Tuning a minibinder against a Lunatimonas HPt domain-containing protein

A lone proline sits in a helix of the binding site on this target, an HPt domain-containing protein from Lunatimonas. Histidine and lysines precede it, and hydrophobic side chains follow.

The target sequence: MESIGRHIDYDKVEEMVEGDEEFRTQLFQAIQVAIRELQDTYAKGIMLKDMDMIRQARHKIKPTLFLFGLETLNRTLSDGKRLMSAGGMDQDFSDHLRSFMGVINELQEELEKFV

The starting 65-residue minibinder: QKKSSSSKEEEAIDLLESLDDFIDKAVKAIKKSTDSKKAEKRAKYVEKKILKKAKKLIKKLLNEQ

Structure prediction before any mutation:
């Protein structure tokens, strides 16, 4: 019962859905789709060293991050952006990818409670 | 875009450009789970709510820095 989940800001969700449970489910389903697309595109971009793919993945997830207060995922992506800007794509991103996938998995588990 | 652009203004533009993609995902979820006639009315309602919230967030983003 806290309004603060591990990854999702439920006050922001409730402000949007205003008690409409069907809307809440539909909203979480949309977030699931966005998160799966991010997971696929971002990880592939890193493995392929494709900065355009990585930038597009970050671009596409921004509404989801801001609308639902996904602070941990936002911070993780910001950390990746800093690493890539400072050292380019020829670094070892294994630790970053592990952190990213952990956040994605936790978020997906949280979302499954509501769909 | 203005000549005095900042990273916050660029972030707001990115948000606006990608907002349609998120709305499309929400609309598709509605059409999967709702009768086709009800789905259109429902999608319009959901789009309006998402747009309203997004406009609030964009104003807040631009005004905070």
């Amino acid at each position: 019962m806290e309004s603060i989940g591990r990854h999702i800001d439920y006050d922001k969700v409730e402000e949007m859905v205003e008690g409409d449970e069907e809307f809440r489910t539909q909203l979480f389903q949309a977030i699931q789709v966005a998160i799966r697309e991010l997971q696929d595109t971002y990880a592939k971009g890193i493995m392929l060293k494709d900065m355009d793919m990585i930038r597009q993945a970050r671009h596409k997830i921004k509404p989801t991050l801001f609308l639902f207060g996904l602070e941990t995922l936002n911070r993780t992506l910001s950390d990746g952006k800093r690493l890539m800007s400072a050292g380019g794509m020829d670094q070892d991103f294994s630790d970053h990818l592990r952190s990213f996938m952990g956040v994605i998995n936790e978020l997906q588990e949280e979302l499954e409670k509501f769909v | 875009q203005k000549k005095s652009s900042s990273s916050k203004e660029e972030e707001a533009i990115d948000l606006l450009e990608s907002l349609d993609d998120f709305i499309d995902k929400a609309v598709k979820a509605i059409k999967k789970s709702t009768d086709s006639k009800k789905a259109e009315k429902r999608a319009k309602y959901v789009e309006k709510k998402i747009l309203k919230k997004a406009k609030k967030l964009i104003k807040k983003l631009l005004n905070e820095q």

The binder's first helix lay across that proline, Pro63, and the neighboring target surface around Ala30. Its second helix covered target Met16, Phe23 and Leu67 and reached an acidic edge. All structures and effects on binding here were predicted from computer models of the interface, and none was measured.

The first step, Ala26→Val, changed a first-helix residue that only grazed target Ala30. The predicted effect was positive, and this design became the running best. Valine packed against Ala30, its extra methyl groups probably filling space that alanine had left open.

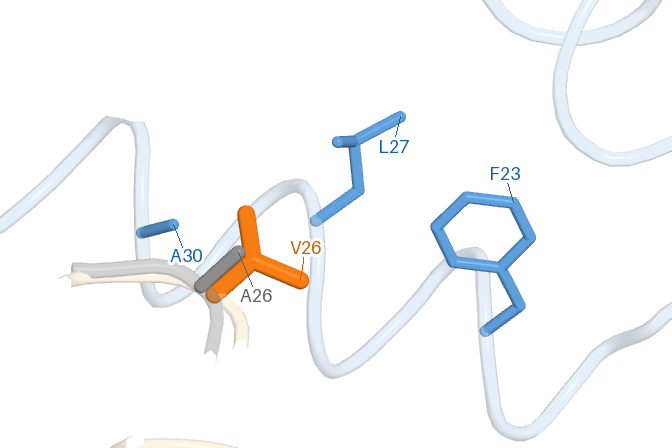
Ala26→Val, with the old side chain gray, the new one orange, and target Phe23, Leu27 and Ala30 blue. Each close-up shows one of several predicted models, with close polar atoms joined by dashes; the text counts only contacts that most of the models share.

Phe22→Trp enlarged a first-helix ring nestled among target Leu27, Ala30, Ile31, Pro63, Leu67 and Phe68. The predicted effect was strongly negative, so phenylalanine stayed. No reliable placement emerged for tryptophan, which may have been too bulky for this hydrophobic pocket.

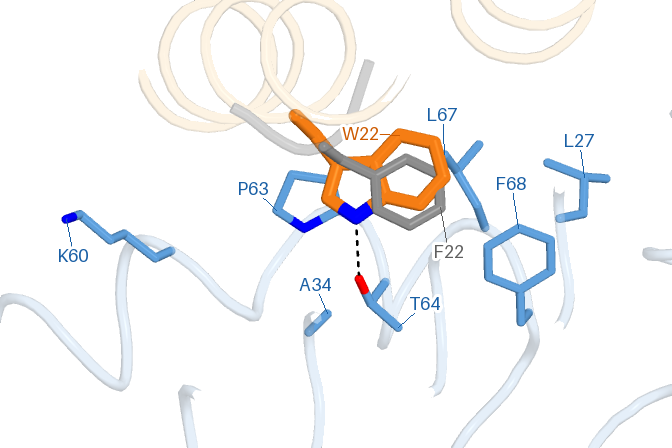
Phe22→Trp amid target Leu27, Pro63, Leu67 and Phe68.

Asp14→Tyr/Phe22→Met altered the same ring along with a first-helix aspartate that hydrogen-bonded to target His59 and formed a salt bridge with Lys62. The pair had a negative predicted effect and was dropped. Tyrosine merely rested on His59, and methionine kept only Phe68. Either the lost polar bonds or the emptier pocket could have been responsible.

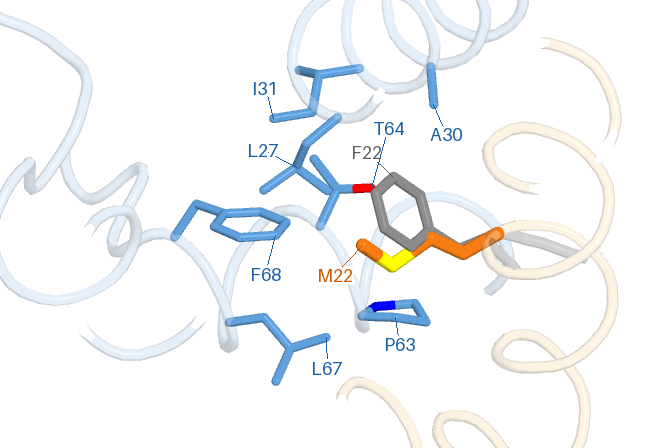
Phe22→Met with target Leu27, Ile31, Pro63 and Phe68.

In Ile30→Val/Leu57→Lys, the first-helix isoleucine had touched target Gln26, and the second-helix leucine Phe66 and Leu67. The predicted effect was positive, and both were carried forward. Valine retained Gln26, while lysine lay against Phe66 despite the like charge of target Lys12 nearby. Binder Ile50, Lys53 and Ala54 gained contacts with target Phe23, Glu18 and Leu67, respectively, suggesting a better-seated second helix.

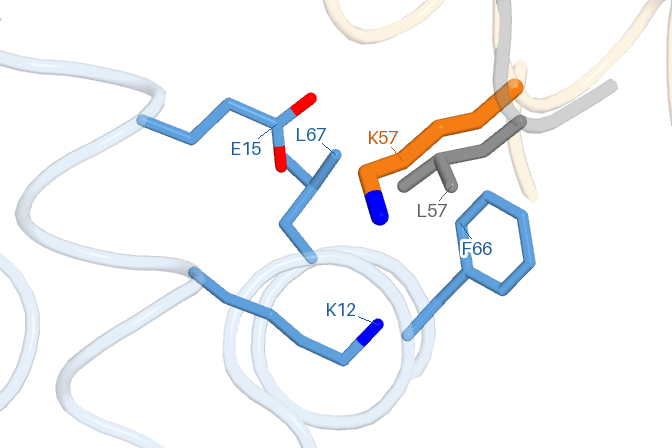
Leu57→Lys near target Lys12, Glu15, Phe66 and Leu67.

Glu17→Asp shortened a first-helix side chain that brushed target His59. The predicted effect was neutral, leaving the running best in place. Aspartate touched His59 just as lightly, so length probably mattered little at this peripheral position.

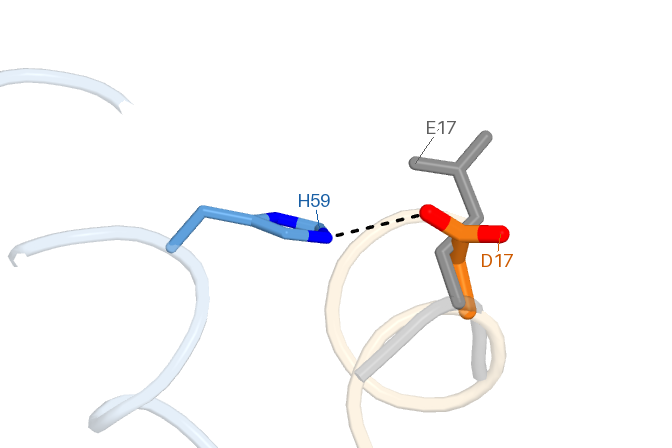
Glu17→Asp beside target His59.

Next came Leu15→Phe/Lys53→Arg. The first-helix leucine had rested on target Lys62 and Phe66, while the second-helix lysine had contacted Met16, the Glu15 backbone and the charge of Glu18. The prediction was essentially unchanged, and neither was kept. Phenylalanine added Pro63 and arginine preserved the polar bonds, but binder Ile50 left target Met16 and Phe23, so gains and losses may have canceled.

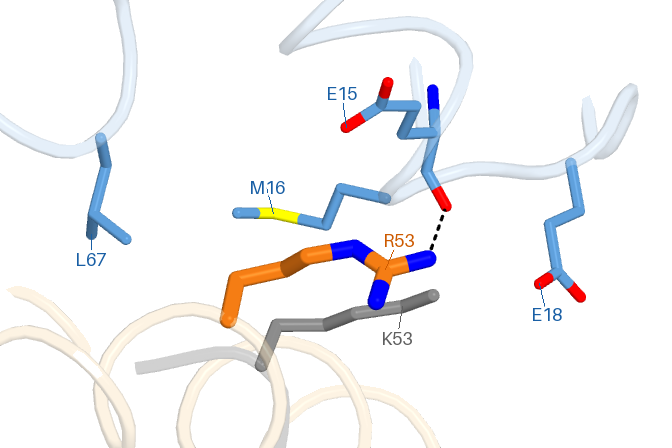
Lys53→Arg with target Glu15, Met16 and Glu18.

Lys25→Val/Thr34→His replaced a first-helix lysine that stretched over target Ala30, Val33 and Ala34 to pair with Glu37, and a loop threonine that skimmed Glu22 and Gln26. A strongly negative predicted effect ruled out the pair. Histidine hydrogen-bonded to Glu22, but valine reached only Ala30 and Val33. The lost salt bridge was a plausible cause, though it was not tested alone.

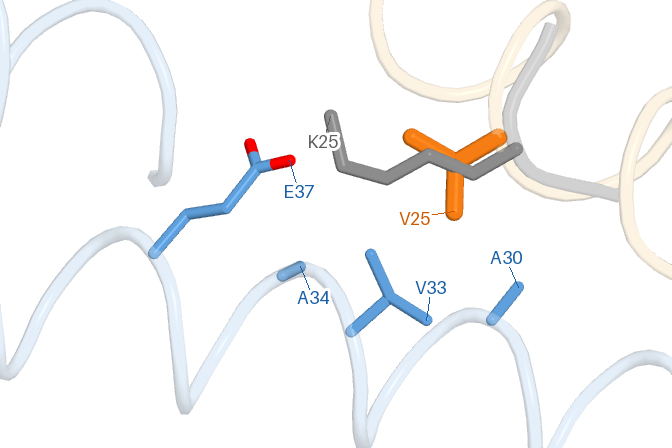
Lys25→Val beside target Ala30, Val33, Ala34 and Glu37.

Tyr45→His/Ile58→Asp involved second-helix residues in faint contact with target Asp20 and Phe66, respectively. The predicted effect was strongly negative, and both were discarded. Neither new residue held a lasting contact, and binder Lys53 lost its bonds to target Glu18 and the Glu15 backbone, pairing with the Glu15 side chain instead. The original residues may have helped position the helix.

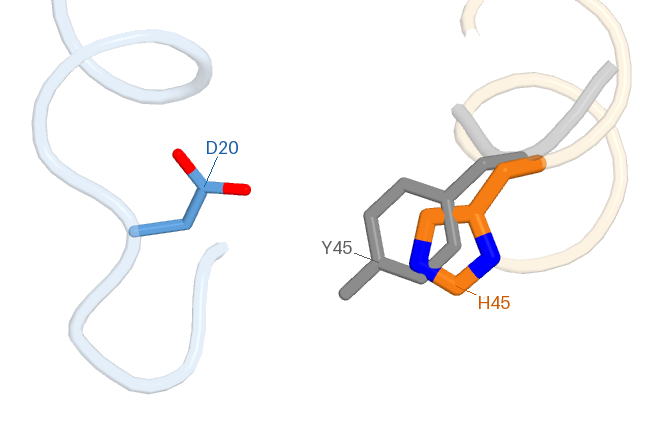
Tyr45→His near target Asp20.

Glu17→Ile/Ile58→Lys revisited residues at the fringes of target His59 and Phe66. Here the predicted effect was negative, and the running best stood. Neither replacement engaged the target steadily, while binder Ile50 and Ala54 lost target Phe23 and Leu67. A charge at position 58 may have unsettled the second helix, although both charged variants came with another substitution.

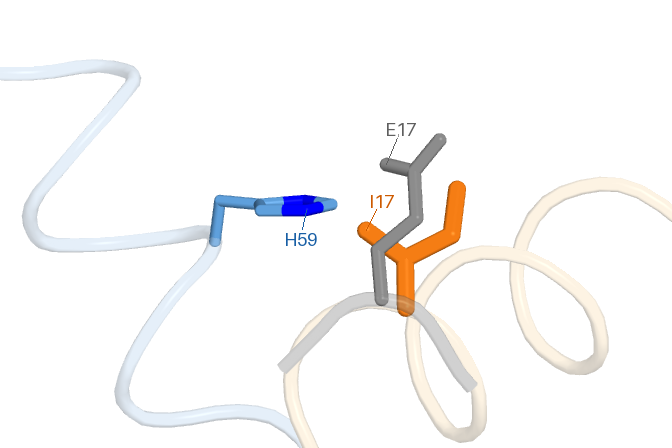
Glu17→Ile near target His59.

Ser18→Ala/Ala29→Gln lay within the first helix. Serine had touched target His59 and Pro63, hydrogen-bonding to the His59 backbone, and alanine had touched Gln26. With a positive predicted effect, the pair entered the running best. Ala18 kept the packing without the hydrogen bond, and the binder's new Gln29 spread over target Gln26, Gln29 and Ala30. That broader contact may have helped, as may alanine's preference for helices.

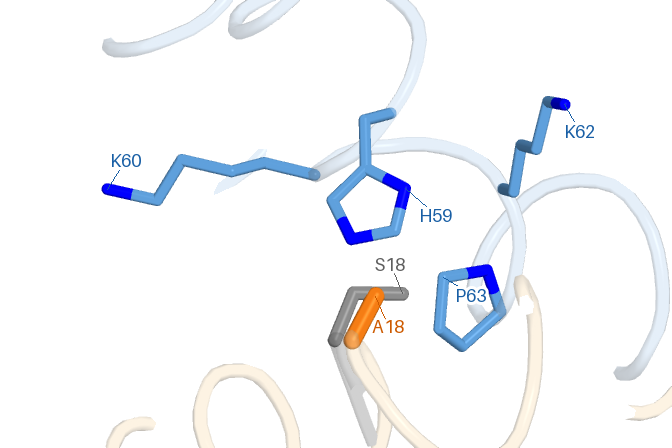
Ser18→Ala with target His59, Lys60, Lys62 and Pro63.

Val26→Leu/Val30→Ser exchanged the valines resting on target Ala30 and Gln26. The predicted effect was strongly negative, so both valines remained. Leucine reached target Phe23, Gln26 and Leu27 as well as Ala30, and serine still met Gln26, but binder Ile50 lost Phe23. Leucine may have crowded the interface despite its added contacts, or serine may have weakened the helix.

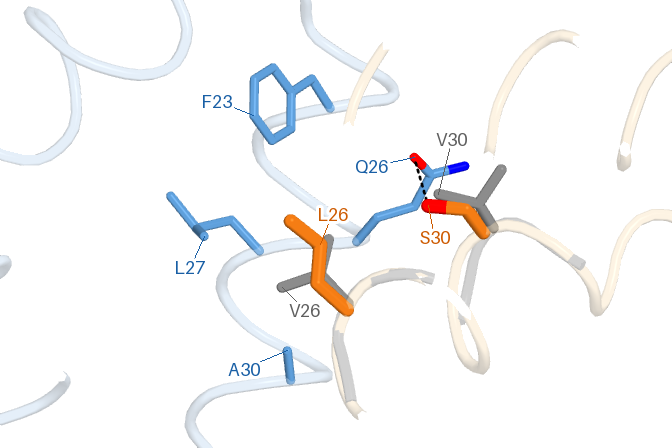
Val26→Leu/Val30→Ser with target Phe23, Gln26, Leu27 and Ala30.

Glu17→Asp/Val30→Ile changed the glutamate bordering target His59 and the valine against Gln26. This step was negative in its predicted effect and was set aside. Aspartate had no stable contact and isoleucine kept Gln26, while binder Asp14 and Leu15 lost target Lys62, and binder Phe22 lost Leu27. Since Glu17→Asp alone had been neutral in an earlier design, the bulkier isoleucine was the likelier cause.

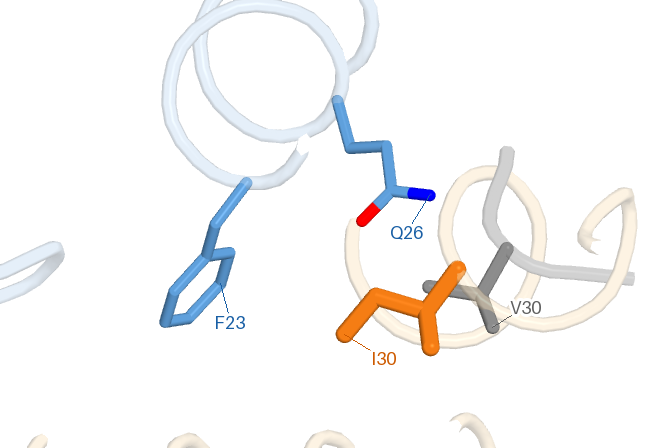
Val30→Ile beside target Phe23 and Gln26.

Ala18→Leu/Lys53→Ala enlarged the residue on target His59 and Pro63 and trimmed the lysine spanning Glu15, Met16 and Glu18. The predicted effect was negative, and neither was adopted. Leucine added target Lys62, but Ala53 retained only Met16. Losing the lysine's hydrogen bond and salt bridge could explain this, as could extra bulk at position 18.

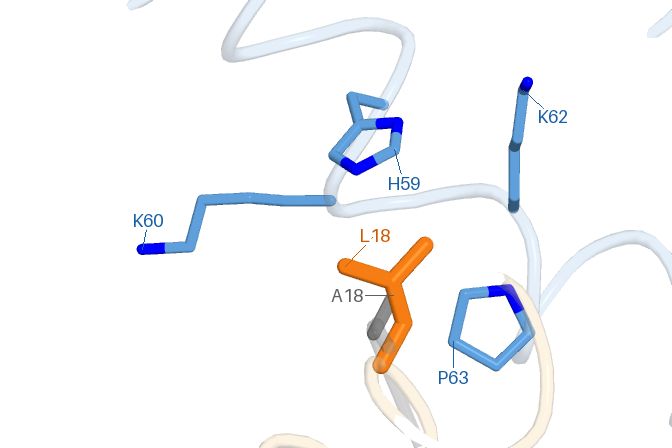
Ala18→Leu among target His59, Lys60, Lys62 and Pro63.

Ala18→Tyr/Gln29→Asn replaced that same alanine and the glutamine covering target Gln26, Gln29 and Ala30. The running best survived, as the predicted effect was negative. Tyrosine added target Lys60, whereas asparagine touched only Gln26, hydrogen-bonding to its backbone. The shorter amide's reduced reach or an awkwardly large ring may have outweighed these gains.

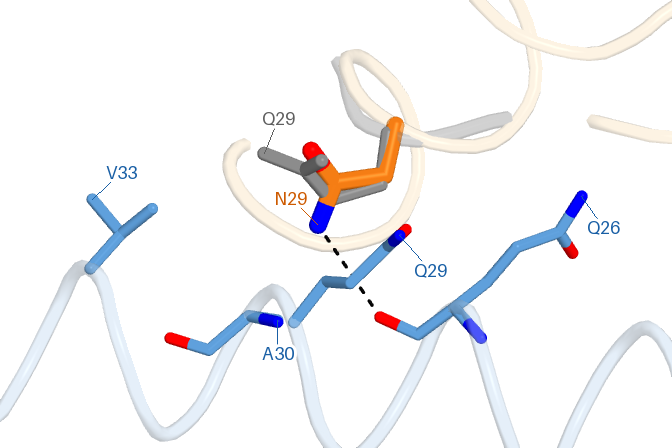
Binder Gln29→Asn with target Gln26, Gln29, Ala30 and Val33.

Ser33→Thr altered a loop residue with no persistent target contact. The predicted effect was neutral, and serine stayed. Threonine hydrogen-bonded to target Gln26, and binder Thr34 to Glu22 and Gln26. Such bonds probably gained little over bonds to water.

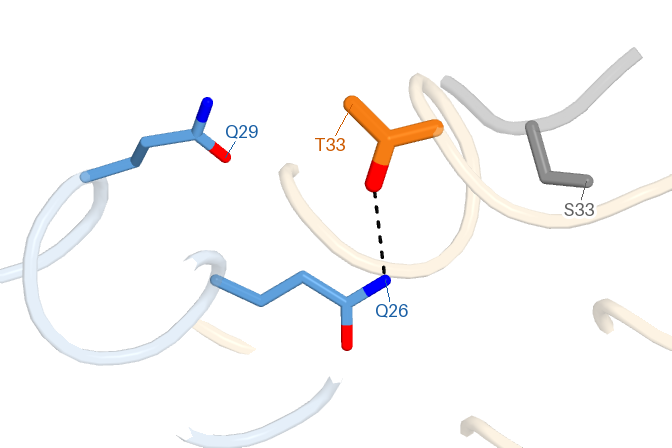
Ser33→Thr near target Gln26 and Gln29.

In Ala18→Lys/Lys25→Gln, alanine had sat on target His59 and Pro63, and lysine had crossed Val33 and Ala34 to pair with Glu37. The predicted effect came out negative, and the pair was rejected. Lys18 touched the same residues as alanine, while Gln25 met Ala30 and Val33 without a salt bridge. That loss may have hurt, as may a positive charge near target Lys60 and Lys62.

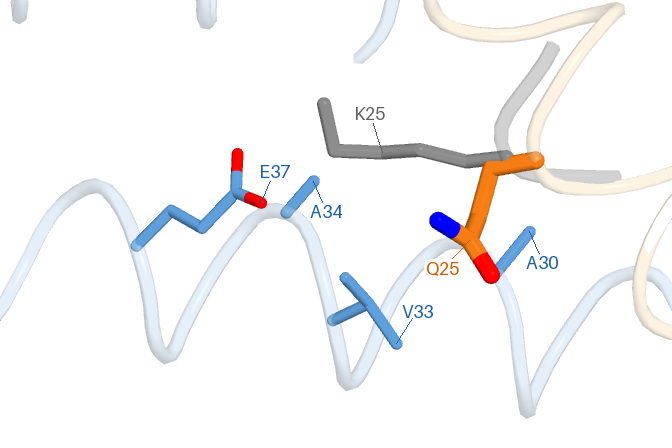
Lys25→Gln with target Ala30, Val33, Ala34 and Glu37.

Asp21→His/Arg42→Gly replaced a first-helix aspartate paired with target Lys60, though close to the like-charged Glu37, and a second-helix arginine paired with Asp20 and Glu22. The predicted effect was negative, so neither was retained. Histidine leaned on Lys60, and glycine made no sustained contact. The missing salt bridges, or glycine's flexibility within a helix, probably contributed.

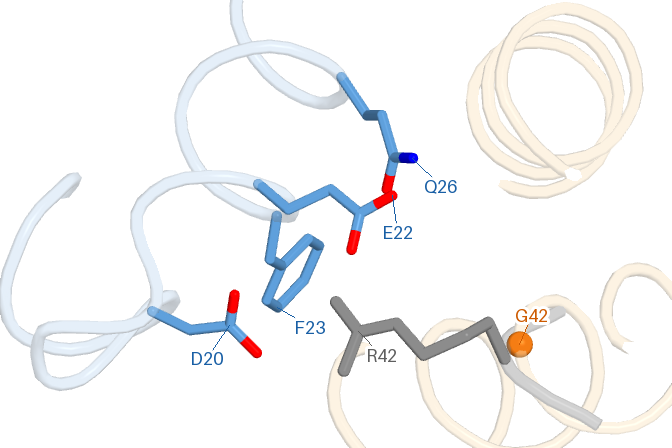
Arg42→Gly near target Asp20, Glu22, Phe23 and Gln26.

The overall best design carried Ser18→Ala/Ala26→Val/Ala29→Gln/Ile30→Val/Leu57→Lys. Their combined predicted effect relative to the start was strongly positive, and the interface was modeled with confidence.

The final sequence: QKKSSSSKEEEAIDLLEALDDFIDKVVKQVKKSTDSKKAEKRAKYVEKKILKKAKKKIKKLLNEQ

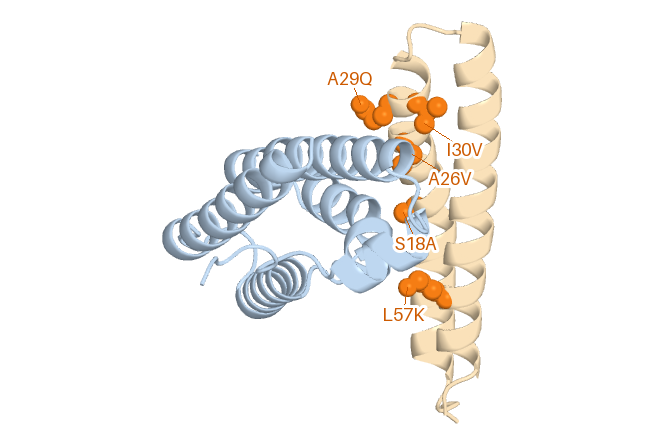
The final complex, with the target pale blue, the binder pale orange, and side chains that differ from the start as orange spheres.

For this target, the predictions favored a closely fitted hydrophobic center. Binder Phe22 occupied the pocket of target Leu27, Ala30, Ile31 and Phe68, supported by compact valines at 26 and 30, a small alanine at 18 and a long glutamine at 29. Binder Leu15 and Lys57 covered target Phe66, while Val46, Ile50 and Ala54 covered the target patch of Met16, Phe23 and Leu67.

Around that center, the predictions favored complementary charges. Binder Asp14 and Asp21 faced target Lys62 and Lys60, binder Lys25 reached Glu37, and binder Arg42, Lys49, Lys53 and Lys57 lined the target's acidic edge from Glu15 to Glu22. The clearest thing to avoid was tryptophan at binder position 22. With less certainty, because the substitutions came in pairs, the predictions also disfavored methionine there, larger side chains at 18 and 26, serine or isoleucine at 30, a charge at 58, and the removal of side chains that formed salt bridges.